User: The target is a PqqD family protein from a Myxococcales bacterium.

Target sequence: MSQINLPQRSQMASFERFDGEMIVVKSDEAVMRVLNPVGAFIFERLDGRMNLNDLVQAITETFAVSPEVATADLERFIEDLSRRGLLAADRV

Starting nanobody, numbered sequentially along the chain: EVQLVESGGGLVQAGGFLRLSCELRGSTSSNNGVAWFRQAPGKEREFVAGMSVNTKYAEFVKGRFTISRDNAKSTVYLQMSSLKPEDTAIYFCARSDSLIFDSSPESFDYWGRGTQVTVSS

Predicted complex (target, then binder):
């Protein structure tokens, strides 16, 4: 079963598209992070109103990947963003 | 099953060039983040160059090195020119299966065993 909503990206994160990729900078860090095209696509859509199934479908419609791969990539990406403090649900 | 095999290292005089190669074995895609890191004796492993779509370079590279990939050969290259003695290090190829990476070694899931580059003055 999909979650009702995926986490929202942190308001402390600035981001900008470069040739299909995305550079993300969190204002309380000096670290610049690179999102590949799929990551950029997902990050732009983490607005607190997207659920898992809808985003997986959007990924499969935009990129040539299976729903299984899209789901695994999305779930890992959310964990990666959380560890880096790039999600609003980061309560630390 | 993912394996990275570096080659192309060796001894070269200052001002010279080398081309490092990294064969990527296992399931790969053009969206994987790939990078070269280096580690000199007594120093921490540091980012040299990386790419998925676009290339990124450490400041010390200053246009001397070029990262590229040949997806048909599943190979990543580091073309090194204007080499300096301070470039002496073990060079490692790395791959990330994540949609996000940065210049930190923790962003990478798989590593080669490295290839030695020695630049004599």
């Amino acid at each position: 079963m999909s979650q009702i909503n995926l986490p929202q990206r942190s308001q402390m994160a600035s981001f900008e598209r470069f040739d299909g990729e995305m550079i993300v900078v969190k204002s309380d860090e000096a670290v610049m992070r690179v999102l590949n095209p799929v990551g950029a696509f997902i990050f732009e859509r983490l607005d607190g109103r997207m659920n898992l199934n809808d985003l997986v479908q959007a990924i499969t419609e935009t990129f040539a990947v299976s729903p299984e791969v899209a789901t695994a990539d999305l779930e890992r990406f959310i964990e990666d963003l959380s560890r880096r403090g790039l999600l609003a649900a980061d309560r630390v | 099953e993912v394996q990275l095999v570096e080659s192309g290292g060796g001894l070269v005089q200052a001002g010279g060039f080398l081309r490092l190669s990294c064969e990527l074995r296992g399931s790969t895609s053009s969206n994987n983040g790939v990078a070269w890191f280096r580690q000199a004796p007594g120093k921490e492993r540091e980012f040299v160059a990386g790419m998925s779509v676009n290339t990124k370079y450490a400041e010390f590279v200053k246009g001397r090195f070029t990262i590229s990939r040949d997806n048909a050969k599943s190979t990543v290259y580091l073309q090194m020119s204007s080499l300096k003695p301070e470039d002496t290090a073990i060079y490692f190829c790395a791959r990330s299966d994540s949609l996000i990476f940065d210049s930190s070694p923790e962003s990478f899931d798989y590593w080669g065993r490295g290839t030695q580059v020695t630049v004599s003055s």

Expert: All structures and binding outcomes here are computed predictions, not measurements.

User: What do the binder swaps S52T in CDR2 and F101E in CDR3 do?

Expert: They are expected to hurt. In the starting design, S52 hydrogen-bonds to target E21, while F101 rests against target V34 and pairs backbones with it. The mutant cannot be placed reliably, so its contacts are unknown. A charge beside nonpolar V34 may be unfavorable, but either swap could be responsible. The starting design remains the parent.

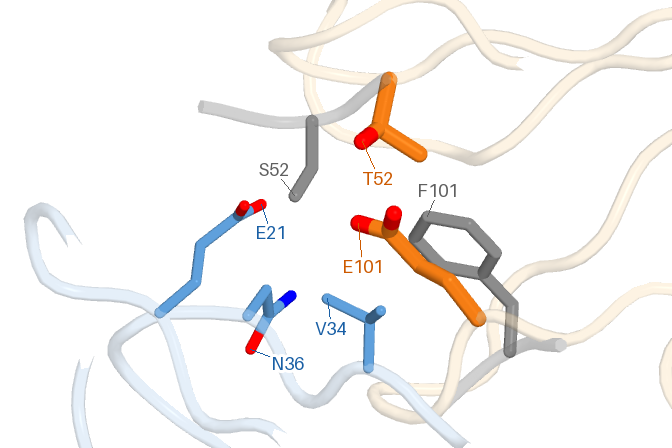
F101E and S52T near target E21, V34 and N36, with old side chains gray, new ones orange and target residues blue. Dashes in these pictures mark polar contacts in a single prediction; a bond that most other predictions lack is treated as absent in the text.

User: How about D102A with S107N, both in CDR3?

Expert: This pair is expected to hurt badly, so the parent stays. D102 lies against target V31 and forms a salt bridge with target R33, whereas S107 only grazes target R84. No dependable binding mode emerges for the mutant. Alanine cannot pair with arginine's charge, which plausibly contributes.

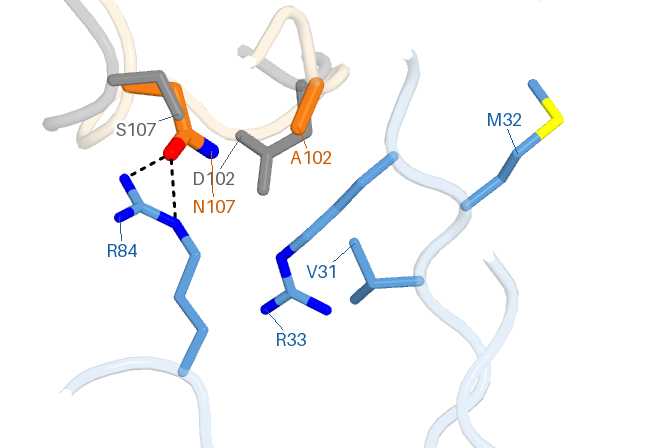
D102A and S107N near target V31, R33 and R84.

User: And S98G with I100M, in the same loop?

Expert: Together they should help, and this mutant becomes the parent. G98 gives up serine's hydrogen bond to target D80 and only skims the surface. M100 keeps isoleucine's contacts with target L35, F77, D80 and R84, trading R33 for L81. Flexible, unbranched methionine may settle more easily into this largely hydrophobic site, though neither swap is tested alone.

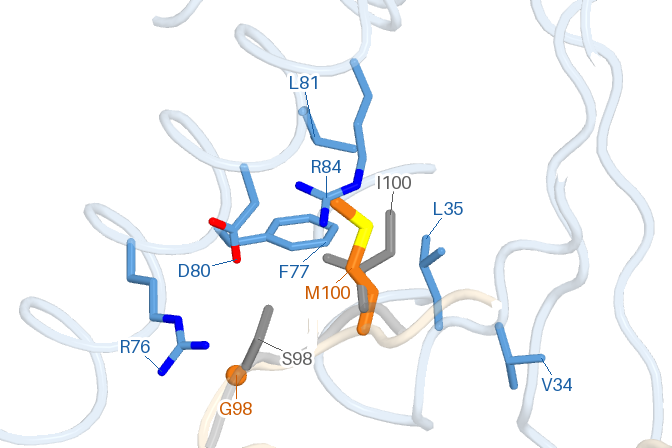
I100M and S98G with target L35, F77, D80, L81 and R84.

User: What happens with S107Q and D109L, further along CDR3?

Expert: Expect them to hurt a great deal. The parent's D109 makes a salt bridge with target R76, while S107 just brushes target R76 and R84. Leucine removes that charge pairing, a likely cost, but the mutant's placement is too uncertain to inspect. Neither swap is kept.

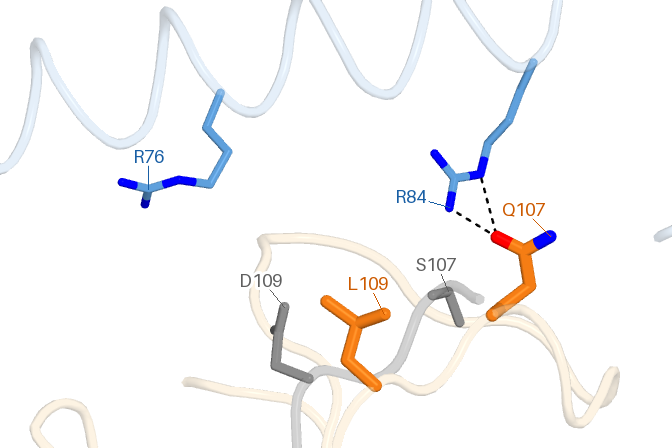
S107Q and D109L beside target R76 and R84.

User: What does S107N do by itself?

Expert: It is expected to hurt, and is dropped. Asparagine turns a faint contact with target R84 into a hydrogen bond. Elsewhere, binder M100 picks up target R33 and binder D102 loses target V31. These shifts do not clearly explain the result, but they show that an added hydrogen bond need not improve a design.

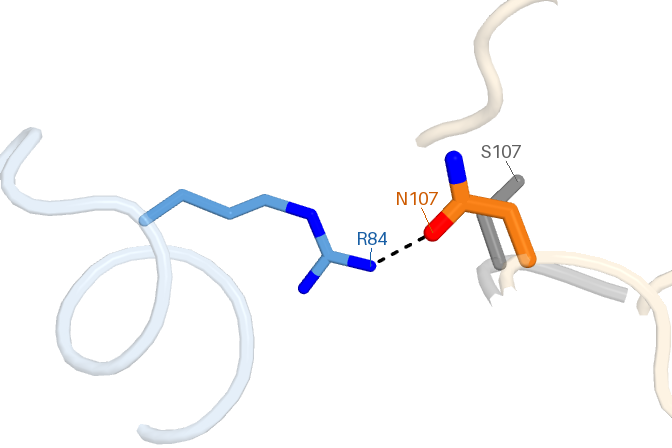
S107N beside target R84.

User: What about F101I and D109P in CDR3?

Expert: They are predicted to hurt severely, leaving the parent in place. Isoleucine replaces the aromatic ring lying on target V34. Proline removes the charge that pairs with target R76 and may also distort the loop. With no trustworthy arrangement for the mutant, these explanations remain inferences.

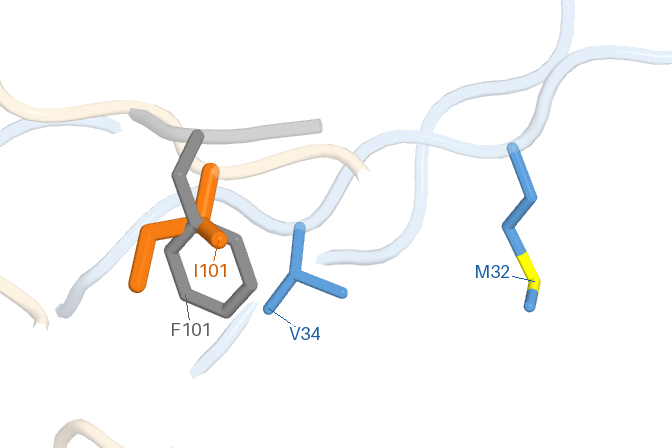
F101I near target M32 and V34.

User: Suppose K56F in CDR2 comes with the reversion M100I.

Expert: Little change is expected, so the parent stands. F56 contacts target I23 and V34, just as lysine does, and I100 exchanges target L81 for R33. Binder S107 gains a hydrogen bond to target R84, while binder D102 leaves target V31. Isoleucine seems acceptable at 100, although the swaps could be offsetting each other.

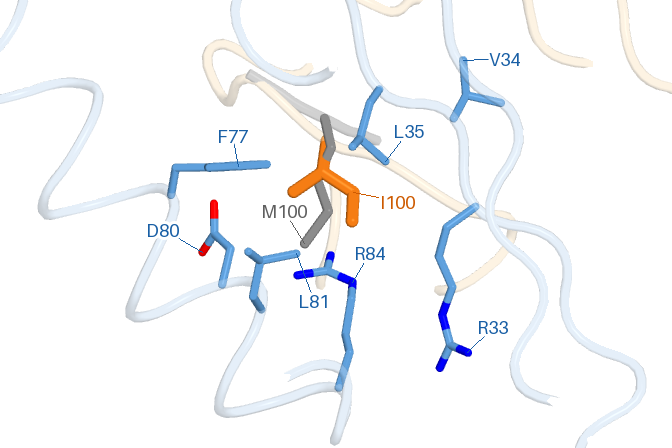
M100I among target R33, L35, F77, L81 and R84.

User: How does G98S fare with M100F?

Expert: This combination is expected to hurt and is set aside. S98 recovers its hydrogen bond to target D80. F100 still meets target L35, F77, D80 and R84, but loses L81 without picking up R33 as isoleucine does. A rigid ring may suit this site less well than an aliphatic chain.

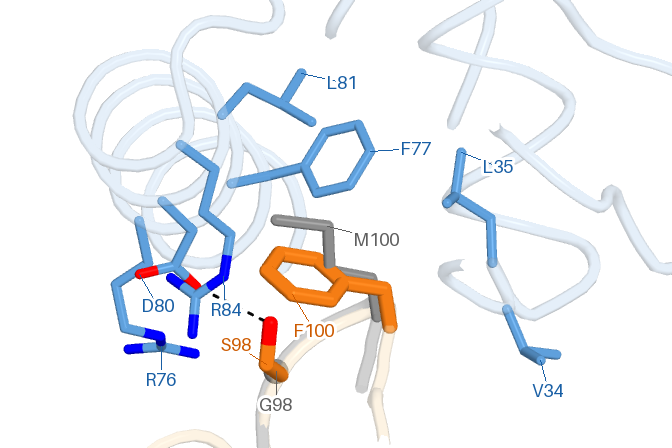
M100F and G98S with target L35, F77, D80 and L81.

User: What if CDR3 takes L99V and F101S?

Expert: Predicted binding is hurt, and the parent is retained. Both positions keep their backbone hydrogen bonds, to target N36 and V34 respectively. V99 also preserves leucine's contacts with target N36, V38, G39, D73 and F77, but S101 loses the ring's packing against V34. Binder M100 gains target R33, and binder D102 loses target V31. The missing ring is a plausible cause, though shorter valine may also fill its site less fully.

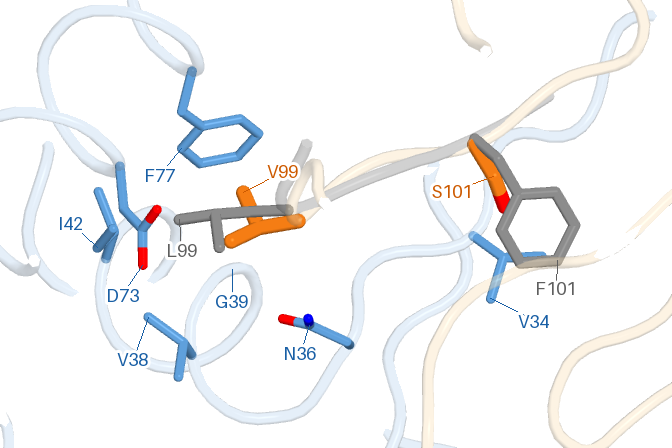
L99V and F101S with target V34, N36, V38 and F77.

User: Does S103N in CDR3 make a difference?

Expert: Essentially none is expected, and it is not adopted. Either side chain makes only glancing contact with target V31, which may explain the tolerance. Binder M100 gains target R33, while binder V53, N54 and D102 lose their respective links to target P37, F18 and V31, with no evident net cost.

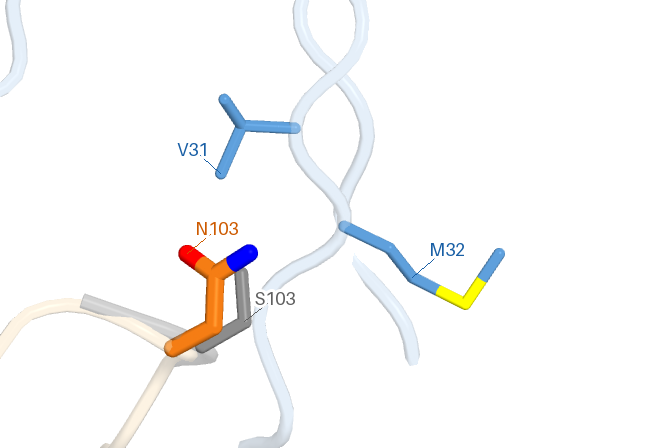
S103N near target V31 and M32.

User: And K56Y together with G98S?

Expert: The prediction is about level with the parent, which stays. Y56 keeps lysine's contacts with target I23 and V34 and adds a hydrogen bond to target E21. S98 leans on target R76 and hydrogen-bonds to target D80. These polar bonds may only repay the cost of displacing water.

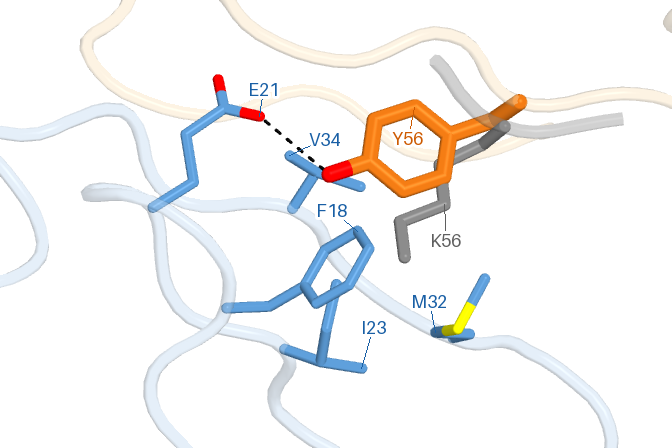
K56Y with target E21, I23 and V34.

User: What comes of V53I in CDR2 plus M100F?

Expert: The two are expected to hurt, so the parent is unchanged. I53 holds valine's backbone hydrogen bond and packing with target E21 but loses target P37, and F100 again loses target L81. Both mutants carrying F100 fall behind, which casts suspicion on the ring without isolating it.

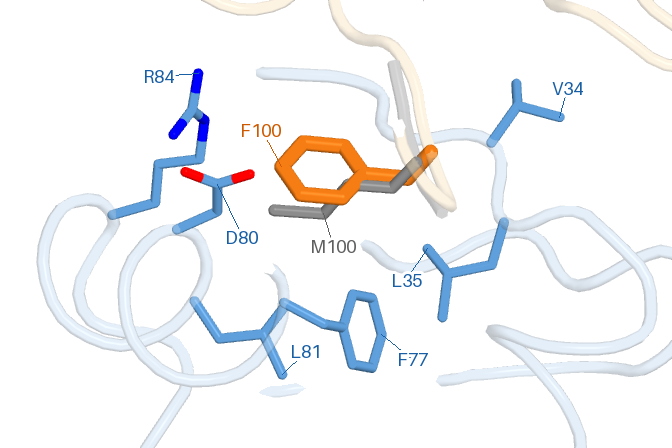
M100F among target L35, F77, L81 and R84.

User: What about V53I with its neighbor S52N?

Expert: This pairing is expected to help, and it becomes the parent. N52 hydrogen-bonds to target E21 as serine does, while I53 keeps the backbone bond to E21 and sits against both E21 and target P37. The partners are unchanged, so they do not explain the gain, though the larger side chains may fit more snugly.

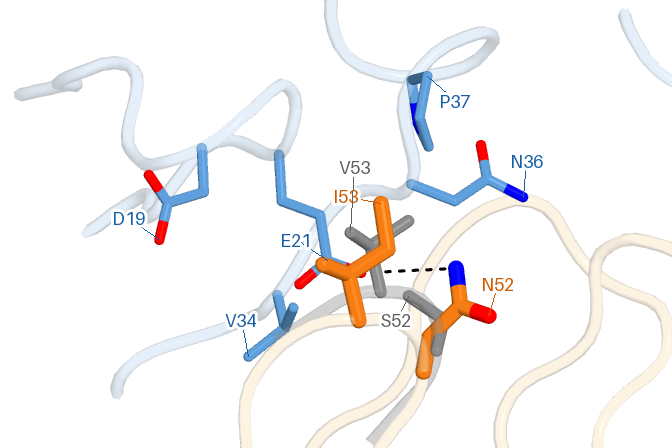
V53I and S52N near target E21 and P37.

User: How do N54G in CDR2 and D102N in CDR3 turn out?

Expert: They should hurt heavily and are discarded. In the parent, N54 hydrogen-bonds to target E21 and the backbone of target F18, and D102 forms salt bridges with target R33 and R84. Glycine deletes a bonding side chain, while asparagine keeps aspartate's shape without its charge. Either loss could matter, and the mutant has no reliable modelled position.

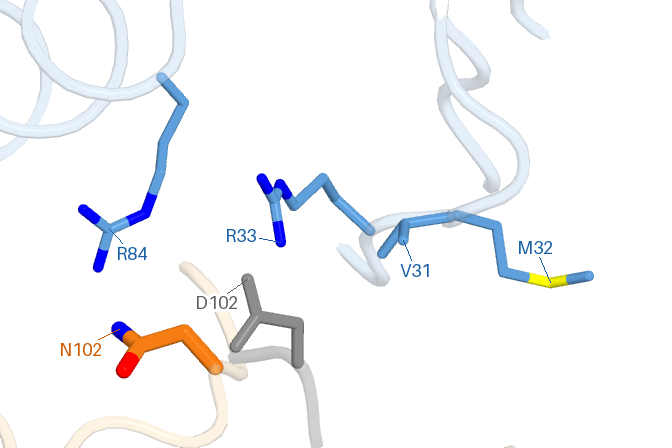
D102N near target V31, R33 and R84.

User: What do S29R in CDR1 and F108W in CDR3 do?

Expert: They are predicted to help, and both carry forward. S29 has no consistent partner, but R29 reaches target D73 to form a salt bridge. Neither ring at binder position 108 engages the target steadily. The new charge pair is the likelier explanation, although tryptophan could help indirectly by shaping CDR3.

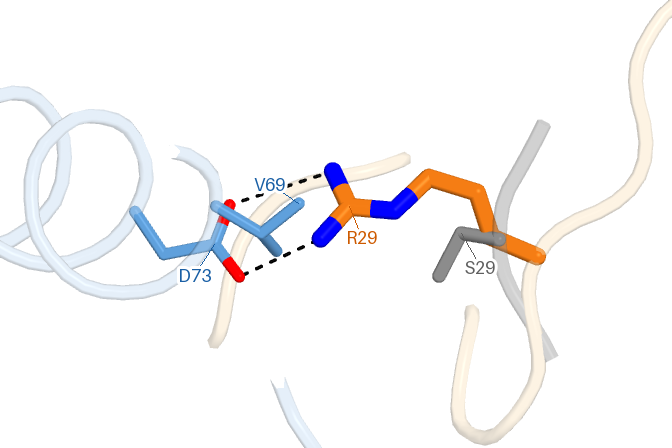
S29R near target V69 and D73.

User: And K56L alone, in CDR2?

Expert: It is expected to help, and is kept. In the current parent, K56 scarcely reaches target M32, whereas leucine nestles against it. A compact hydrophobic side chain probably suits that methionine. The earlier aromatic swaps contact target I23 and V34 instead and show no net gain, but they come with other swaps and a different parent.

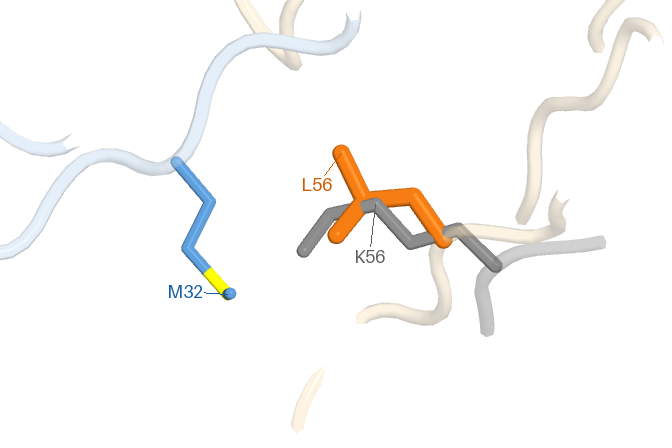
K56L beside target M32.

User: Which design is best overall?

Expert: The one carrying S29R, S52N, V53I, K56L, S98G, I100M and F108W. It is predicted to be far better than the start, with a confidently modelled interface.

Its sequence: EVQLVESGGGLVQAGGFLRLSCELRGSTRSNNGVAWFRQAPGKEREFVAGMNINTLYAEFVKGRFTISRDNAKSTVYLQMSSLKPEDTAIYFCARSDGLMFDSSPESWDYWGRGTQVTVSS

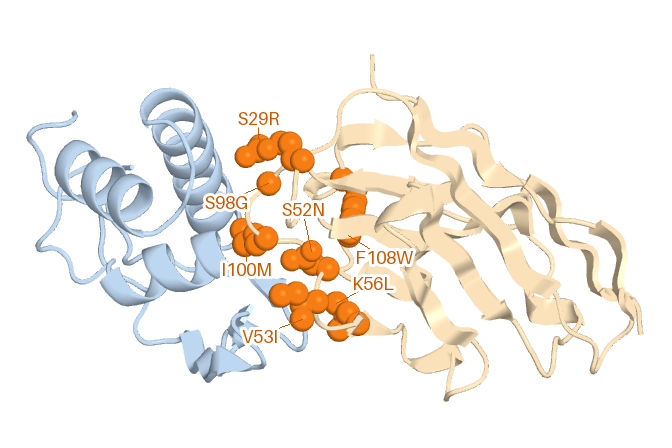
The final complex, with the target pale blue, the binder pale orange and side chains that differ from the start as orange spheres.

User: So what does this target want from a binder?

Expert: The predictions favor a hydrophobic stretch in CDR3. Binder L99 and F101 pair backbones with target N36 and V34, with the leucine against target V38 and F77 and the ring on V34. Between them, methionine, or perhaps equally isoleucine, suits the site around target L35 and F77.

Around that core, they favor complementary charges: binder D102 facing target R33 and R84, binder D109 facing target R76, and probably binder R29 facing target D73. In CDR2, the preferred pattern is hydrogen-bonding asparagines at 52 and 54 around target E21, isoleucine at 53 by target P37, and leucine at 56 on target M32. Binder positions 98 and 103 appear more forgiving.

The predictions argue against asparagine at 107 and, on the evidence of paired swaps, against phenylalanine at 100 or losing the ring at 101. Above all, they favor keeping the binder's acidic side chains at 102 and 109, since every mutant lacking either one fares far worse.